# A nanobody against endonuclease MutS2

The starting design was a nanobody that sat with its CDR2 and CDR3 loops against endonuclease MutS2 from Hyphomicrobiales, covering a patch of strands and the adjoining helix and loops. All structures and effects on binding described here were computed, and none was tested experimentally.

Target sequence: MRTALRRGSRSVDASIDLHGMRQAEAHAALIGFLHRSRAAGHAVVLVVTGKGGGGGDPYAERGVLRRSVPHWLQLPELRPLVVGFEEAAHHHGGGGALYIRLRRR

Starting nanobody: QVQLQESGGGLVQAGGSLRLSCTTSGRTFSSYLLSWFRQAPGEEREFVGAINSSVDITYYADSVKGRFTISRDNAKNTFYLQMNSLKTEDTAVYYCAAAKNVYNIKAAEEWAYWGQGTQVTVSS

Co-folded model of the target and the binder:
Amino acid sequence: MRTALRRGSRSVDASIDLHGMRQAEAHAALIGFLHRSRAAGHAVVLVVTGKGGGGGDPYAERGVLRRSVPHWLQLPELRPLVVGFEEAAHHHGGGGALYIRLRRR
Amino acid sequence: QVQLQESGGGLVQAGGSLRLSCTTSGRTFSSYLLSWFRQAPGEEREFVGAINSSVDITYYADSVKGRFTISRDNAKNTFYLQMNSLKTEDTAVYYCAAAKNVYNIKAAEEWAYWGQGTQVTVSS
């Protein structure tokens, strides 16, 4: 289930910003963040990936983290932690962040 | 190092409105998660709301949702707390805070940088 929360009832327990990280670093950070969040009993967390490709950063390939994080969430290491996820709405169109609903411990 | 300074506190009657400002310096405003906390006498600091400046996403405590709005002006390195329909229980010292990552958004100890606070008093 990718969308489980109405906009008006949304709450976020923790947030991590991965934008600007290299892919291997972001992957490791995401794993640690989700395990820590589940251990803390969090229900919904925010992961900022960035919109991709903006600003001329030579390591910020267009949308690499934005595409990779959803893929990583569906792999066997992380899938057991995740009930669902959805792109966060914002004023600029397209998502630069994901809301992730965590499976309770 | 990030420095934060609140302004805009004061006395207001119940049902009224007030806007607080928090000016940041030392680092770019757009790379931090920014929040408001408040502390009534004899209480612990209570999370009010936050904005993720990178993606313009806001979060609010249930007690203020629908009455308070957070916004930002990156050009001025300032973010705001617009407080409407104020109640006497909103009386507190209001603090702005900042962190790069927050592993428990409501936990004051997770926030790395703090302002000095501004008093808001809501009279009946």

Residues are numbered sequentially along each chain, not by an antibody scheme. CDR3 ran alongside the target from Asp13 to Asp17, making backbone hydrogen bonds, and reached the target's Phe33, Arg36 and His42. CDR2 laid Val55, Ile57 and Tyr59 on a hydrophobic surface formed by target Val12, Leu46, Val48 and Gly96. Each mutant was made from the best design so far, the incumbent, and compared with it.

1. The first mutation was tyrosine 103 to glutamate, in CDR3. The tyrosine lay against target Phe33 and Arg36, with its backbone hydrogen-bonded to His42. The mutant ranked about level with the incumbent and was not kept. Glutamate preserved the Phe33 and His42 contacts and formed a salt bridge to Arg36, while binder Asn52 gained contact with target Leu46. Binder Glu110 lost its own bridge to Arg36, however, so one charge pair probably just replaced another.

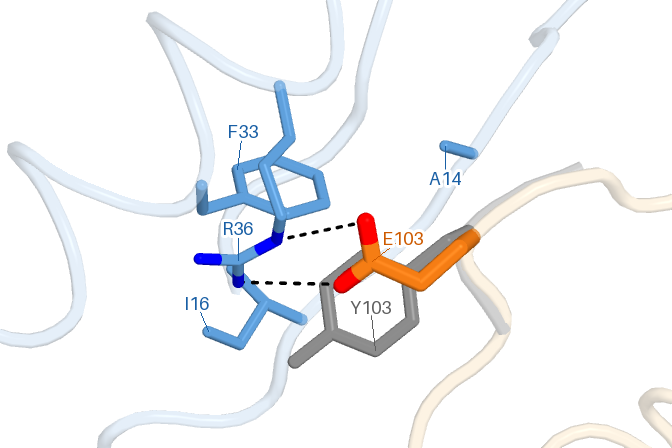
Tyrosine 103 to glutamate, with the old side chain gray, the new one orange, and target Ala14, Ile16, Phe33 and Arg36 blue. These views use one predicted model apiece and draw its polar contacts as dashes; a bond that most other predictions lack is treated as absent in the text.

2. Asparagine 101 in CDR3, which touched target Ile16 and hydrogen-bonded to the backbone of Asp17, was changed to lysine. This was predicted to diminish binding sharply. The nanobody could no longer be placed reliably, perhaps because a long, charged side chain could not reproduce the short amide's bond.

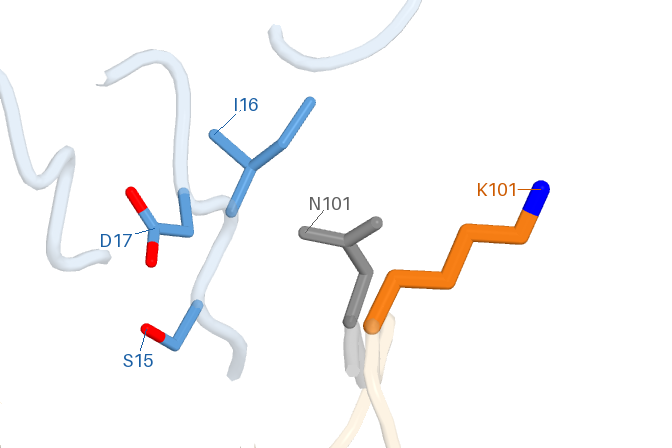
Asparagine 101 to lysine, laid onto the earlier pose beside target Ser15, Ile16 and Asp17.

3. Next door, valine 102 was mutated to lysine, at a point where the binder's backbone paired with that of target Ser15. The mutant ranked far lower, and its binding mode was uncertain. Valine favors an extended backbone, so losing it may have loosened the pairing.

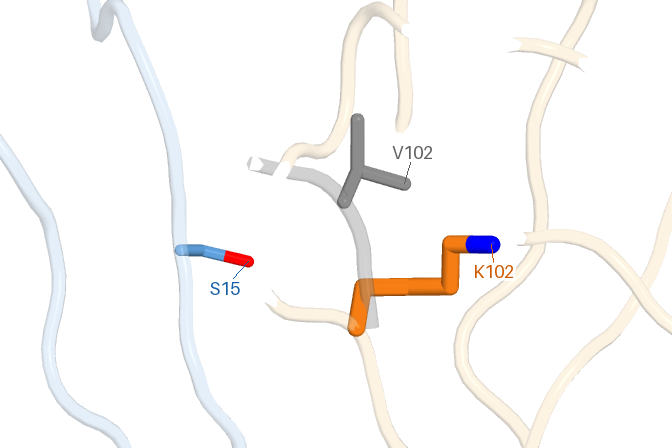
Valine 102 to lysine, with target Ser15.

4. In CDR2, valine 55 to alanine shortened a side chain that rested on target Val48 and Gly96. Predicted binding fell steeply. No dependable model of the complex emerged, but alanine was plausibly too small to cover this hydrophobic spot.

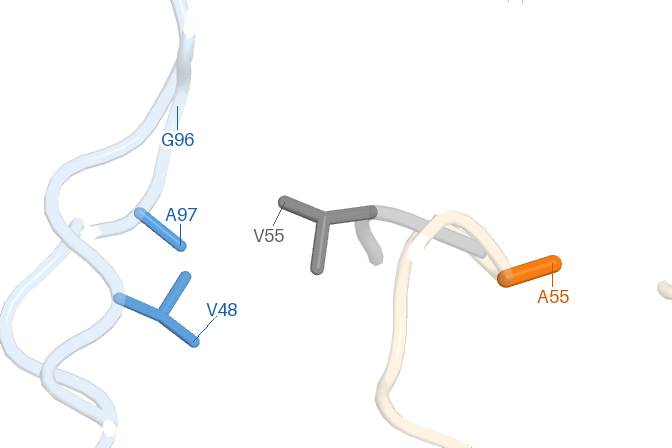
Valine 55 to alanine, superimposed on the earlier pose near target Val48, Gly96 and Ala97.

5. Alanine 112 to aspartate altered a CDR3 residue with no consistent target contact. The ranking was essentially unchanged, and alanine stayed. Aspartate found no partner either, which suggested that the added charge lay outside the interface.

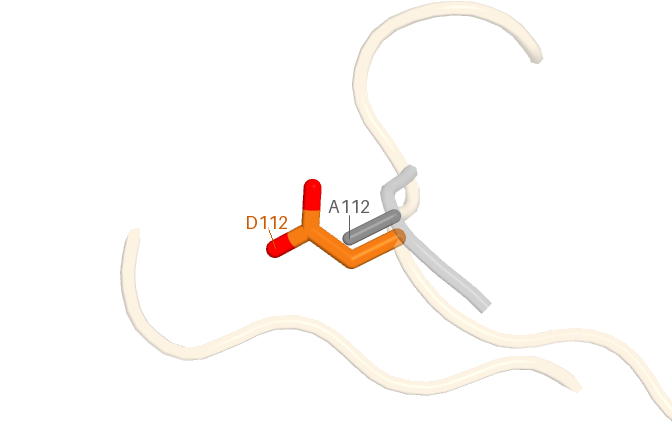
Alanine 112 to aspartate, with no target residue near enough to draw.

6. Isoleucine 105 in CDR3 was changed to tyrosine. The isoleucine leaned on target Asp13, and their backbones were hydrogen-bonded. This mutant ranked far below the incumbent. It had no well-defined placement, possibly because the larger ring interfered with the close approach of the two chains.

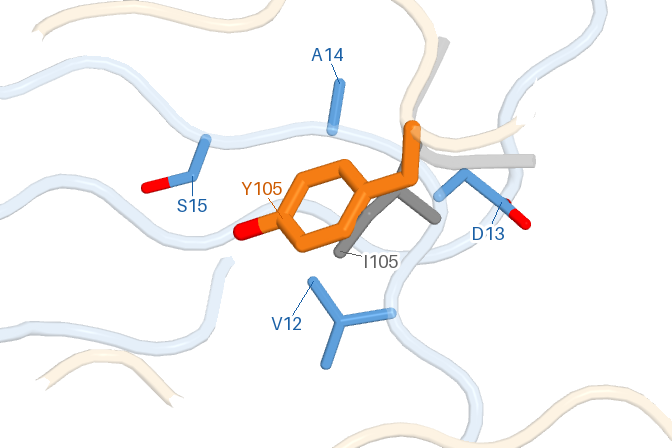
Isoleucine 105 to tyrosine, alongside target Val12 through Ser15.

7. Asparagine 101 to serine put a smaller polar residue where the amide met target Ile16 and the Asp17 backbone. The mutation was predicted to diminish binding. The complex was too uncertain for its contacts to be read, though serine may have been too short to reach the same partners.

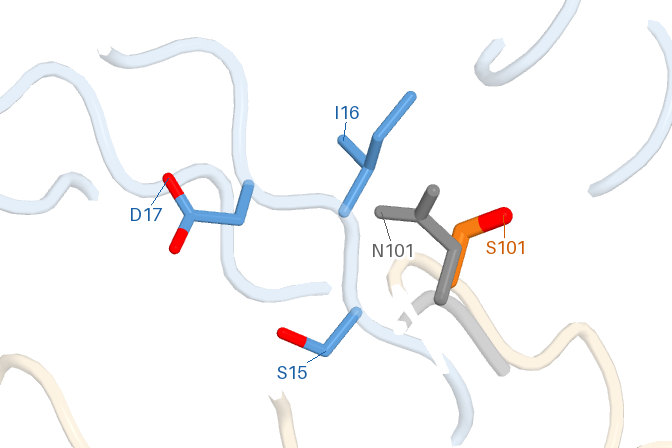
Asparagine 101 to serine, near target Ser15, Ile16 and Asp17.

8. Tyrosine 59 to threonine removed a CDR2 ring that lay on target Val12 and Leu46. The mutant ranked higher and became the incumbent. Thr59 gave up Leu46 but kept Val12, touched Ser11 and hydrogen-bonded to the backbone of Arg10. A compact polar residue apparently suited this target loop better than a long aromatic one.

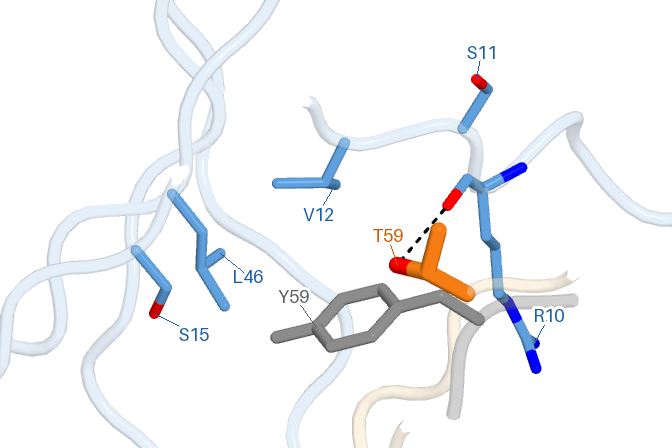
Tyrosine 59 to threonine, with target Arg10, Ser11, Val12, Ser15 and Leu46.

9. Threonine 59 to valine exchanged a hydroxyl for a methyl in the residue now engaging target Arg10, Ser11 and Val12. It ranked lower. Valine held on to Val12 alone, losing Ser11 and the bond to Arg10. Because the two side chains have nearly the same shape, the comparison pointed to the hydroxyl as the useful feature.

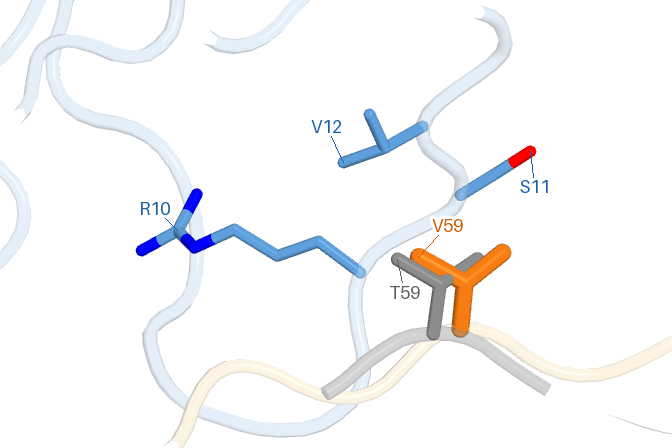
Threonine 59 to valine, beside target Arg10, Ser11 and Val12.

10. Tyrosine 103 to leucine put an aliphatic side chain in place of the CDR3 ring against target Phe33 and Arg36. A large loss of binding was predicted, with no trustworthy arrangement of the complex. Since glutamate had been tolerated, a ring was evidently dispensable. Leucine may instead have lacked a way to engage Arg36, which an aromatic face or a carboxylate can offer.

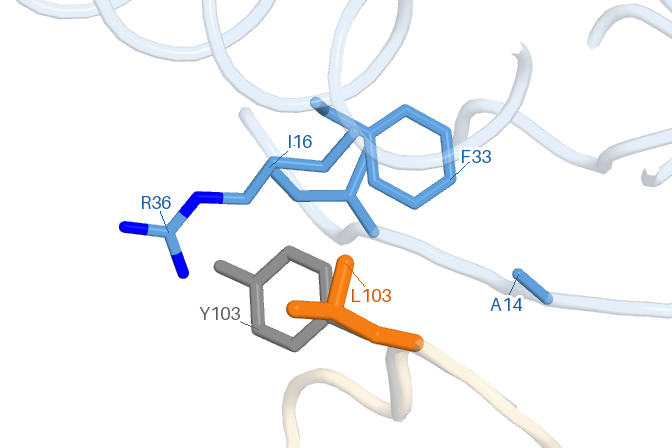
Tyrosine 103 to leucine, with target Ala14, Ile16, Phe33 and Arg36.

11. Serine 54, a CDR2 residue without a stable target contact, was mutated to arginine. This was predicted to boost binding and was carried forward with Thr59. Arg54 formed a salt bridge with target Asp17 and lay against His19, to which it also hydrogen-bonded. Its reach and charge probably outweighed the loss of binder Thr59's contact with target Ser11.

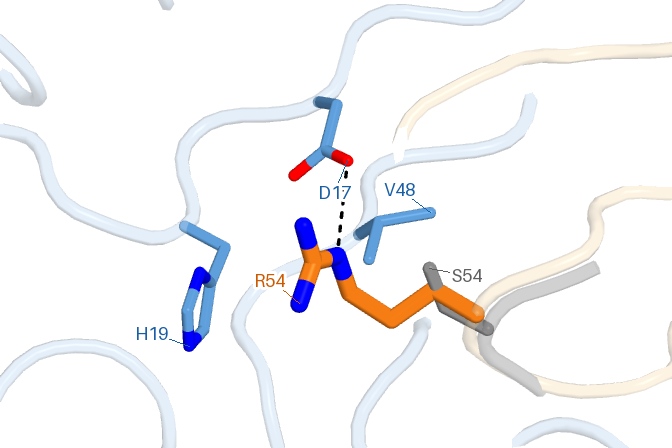
Serine 54 to arginine, near target Asp17, His19 and Val48.

12. Threonine 59 to tyrosine restored the original residue in the new background, where the threonine touched target Val12 and bonded to the backbones of Arg10 and Val12. The reversion ranked lower. Tyrosine still touched Val12 but made neither bond, and binder Val55 lost contact with target Val48. This again suggested that hydrogen bonding to the loop mattered more than bulk.

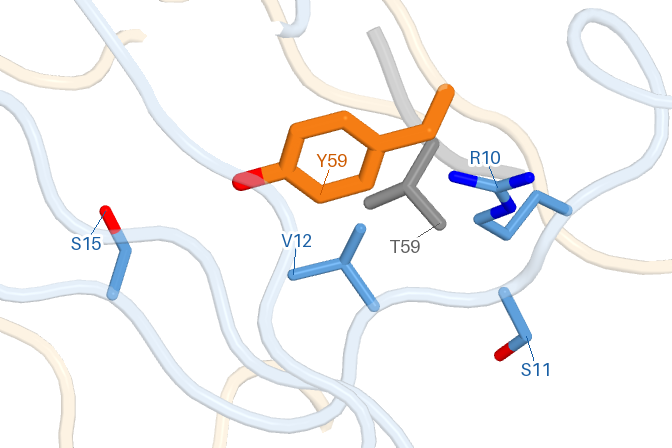
Threonine 59 to tyrosine, with target Arg10, Ser11, Val12 and Ser15.

13. Arginine 54, the partner of target Asp17 and His19, was changed to glycine. The mutant dropped far down the ranking. Glycine made no lasting contact, and the rest of CDR2 shifted: Val55 left target Val48, Thr59 traded packing against Val12 for Ser11, and Asn52 met Leu46. Both the missing side chain and a more flexible loop could have contributed.

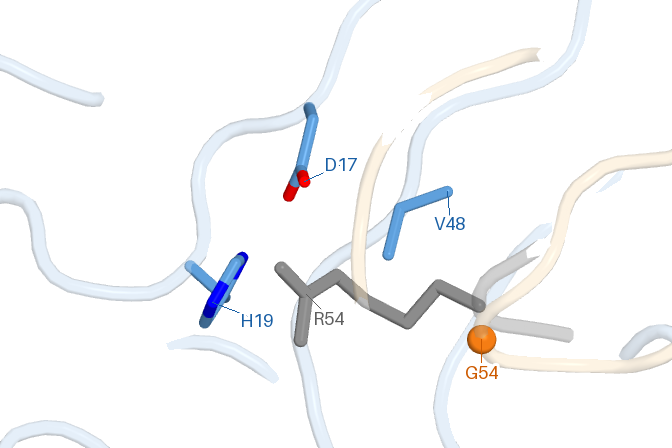
Arginine 54 to glycine, beside target Asp17, His19 and Val48.

14. Asparagine 101 to leucine placed a nonpolar group of similar size where the amide contacted target Ile16 and the Asp17 backbone. Predicted binding was greatly diminished. Leucine touched Ile16 and Phe33 but lost the hydrogen bond. In CDR2, Asp56 gained target His91, Thr59 moved its packing from Val12 to Ser11, and Val55 lost Val48. Extra hydrophobic contact seemed a poor substitute for the bond to Asp17.

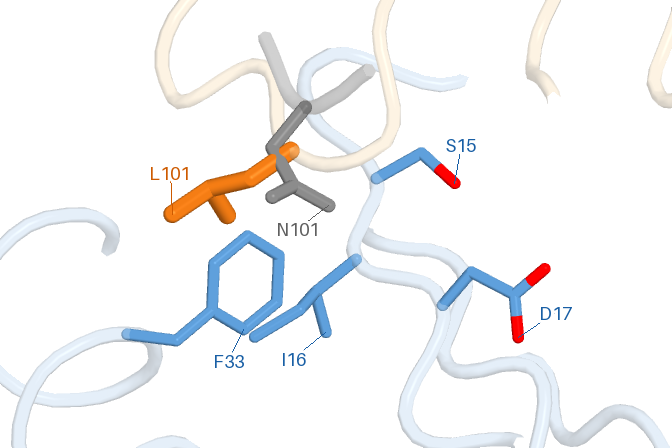
Asparagine 101 to leucine, with target Ser15, Ile16, Asp17 and Phe33.

15. Asparagine 52 to tryptophan enlarged a CDR2 residue that only grazed target Ser15, Leu46 and Val48. Ranking higher, this mutant took over as the incumbent. Trp52 settled against Val12, Ser15 and Leu46 and hydrogen-bonded to Ser15. Binder Val102 gained target Ala14, although binder Val55 and Ile57 lost Val48 and Tyr99, respectively. The indole probably filled an underused space, pairing a broad hydrophobic face with a polar NH.

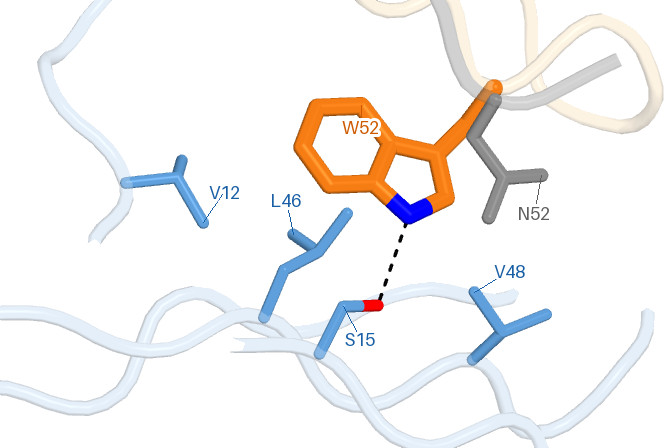
Asparagine 52 to tryptophan, among target Val12, Ser15, Leu46 and Val48.

16. Asparagine 101 to glycine removed the side chain that still met target Ile16 and the Asp17 backbone. The mutant ranked much lower. Glycine merely brushed Ser15, and binder Val102 lost target Ala14. Taken with lysine, serine and leucine, this implied that the site needed both the length and the hydrogen-bonding geometry of asparagine.

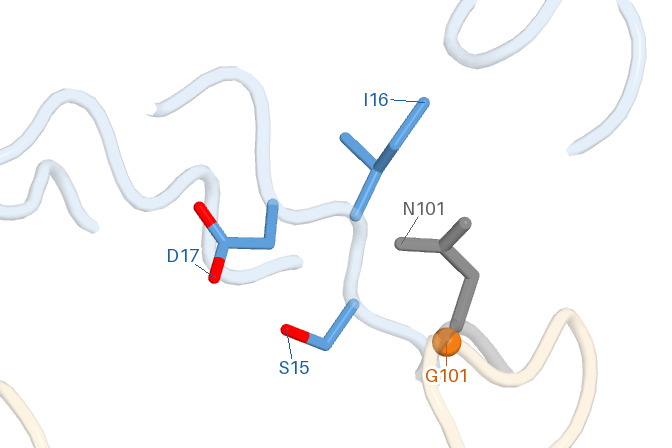
Asparagine 101 to glycine, alongside target Ser15, Ile16 and Asp17.

17. Asparagine 104 in CDR3, which rested against target His42, was mutated to histidine. Predicted binding hardly moved, so the incumbent stood. His104 kept His42 and added Ala40, while the backbone of binder Thr58 bonded to target Ser9. The contacts did not explain why these additions brought no gain.

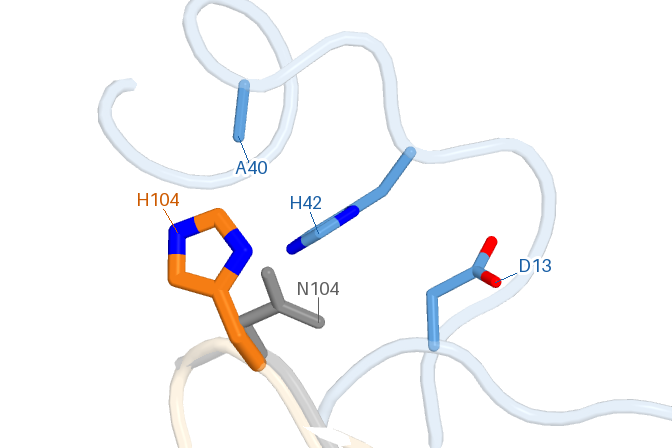
Asparagine 104 to histidine, near target Asp13, Ala40 and His42.

18. Tryptophan 52 to isoleucine substituted a smaller hydrophobic group for the indole on target Val12, Ser15 and Leu46. It ranked below the incumbent. Isoleucine retained only Leu46, and binder Val102 lost target Ala14. Binder Arg54 and Val55 picked up target Val48, but this apparently did not make up for the indole's breadth and its bond to Ser15.

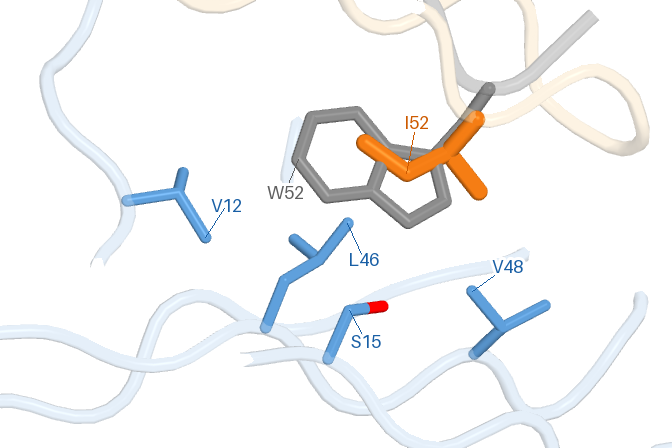
Tryptophan 52 to isoleucine, with target Val12, Ser15, Leu46 and Val48.

19. Valine 102, which now touched target Ala14 as well as pairing with the Ser15 backbone, was changed to phenylalanine. This was predicted to diminish binding severely. The backbone bond survived and binder Val55 regained target Val48, but the Ala14 contact disappeared. As with lysine, a larger residue without valine's beta branch seemed to fit poorly beside the strand.

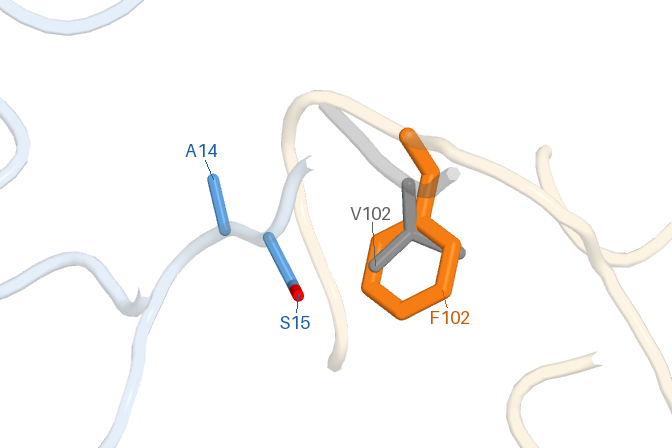
Valine 102 to phenylalanine, beside target Ala14 and Ser15.

The best design carried three CDR2 mutations: asparagine 52 to tryptophan, serine 54 to arginine and tyrosine 59 to threonine. It ranked far higher than the start, and its interface was modeled with confidence.

Final nanobody: QVQLQESGGGLVQAGGSLRLSCTTSGRTFSSYLLSWFRQAPGEEREFVGAIWSRVDITTYADSVKGRFTISRDNAKNTFYLQMNSLKTEDTAVYYCAAAKNVYNIKAAEEWAYWGQGTQVTVSS

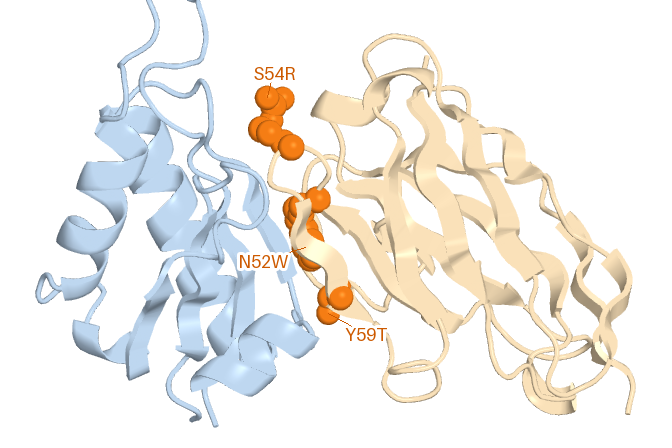
The final complex, with the target pale blue, the binder pale orange and the side chains that differ from the start as orange spheres.

The predictions favored a binder whose CDR3 followed the target backbone from Asp13 to Asp17, using the amide of Asn101 and the beta-branched Val102 and Ile105. Every replacement tried at those positions ranked lower. Binder position 103, facing target Phe33 and Arg36, accepted tyrosine or glutamate but not leucine, while the mutations at 104 and 112 made little difference.

In CDR2, the models preferred a broad aromatic residue at 52 that could bond to target Ser15, valine over alanine at 55, and a small hydroxyl-bearing residue at 59 for the backbone of target Arg10 and Val12. Arginine was favored at 54, although the final model showed only its packing against target His19, leaving the Asp17 salt bridge less certain. Binder Ile57 covered target Leu46 and Ala88 but was never varied. The predictions argued against adding bulk at 102 or 105, shrinking the side chains at 52, 54 or 55, and giving up hydrogen bonds to the target backbone for hydrophobic surface.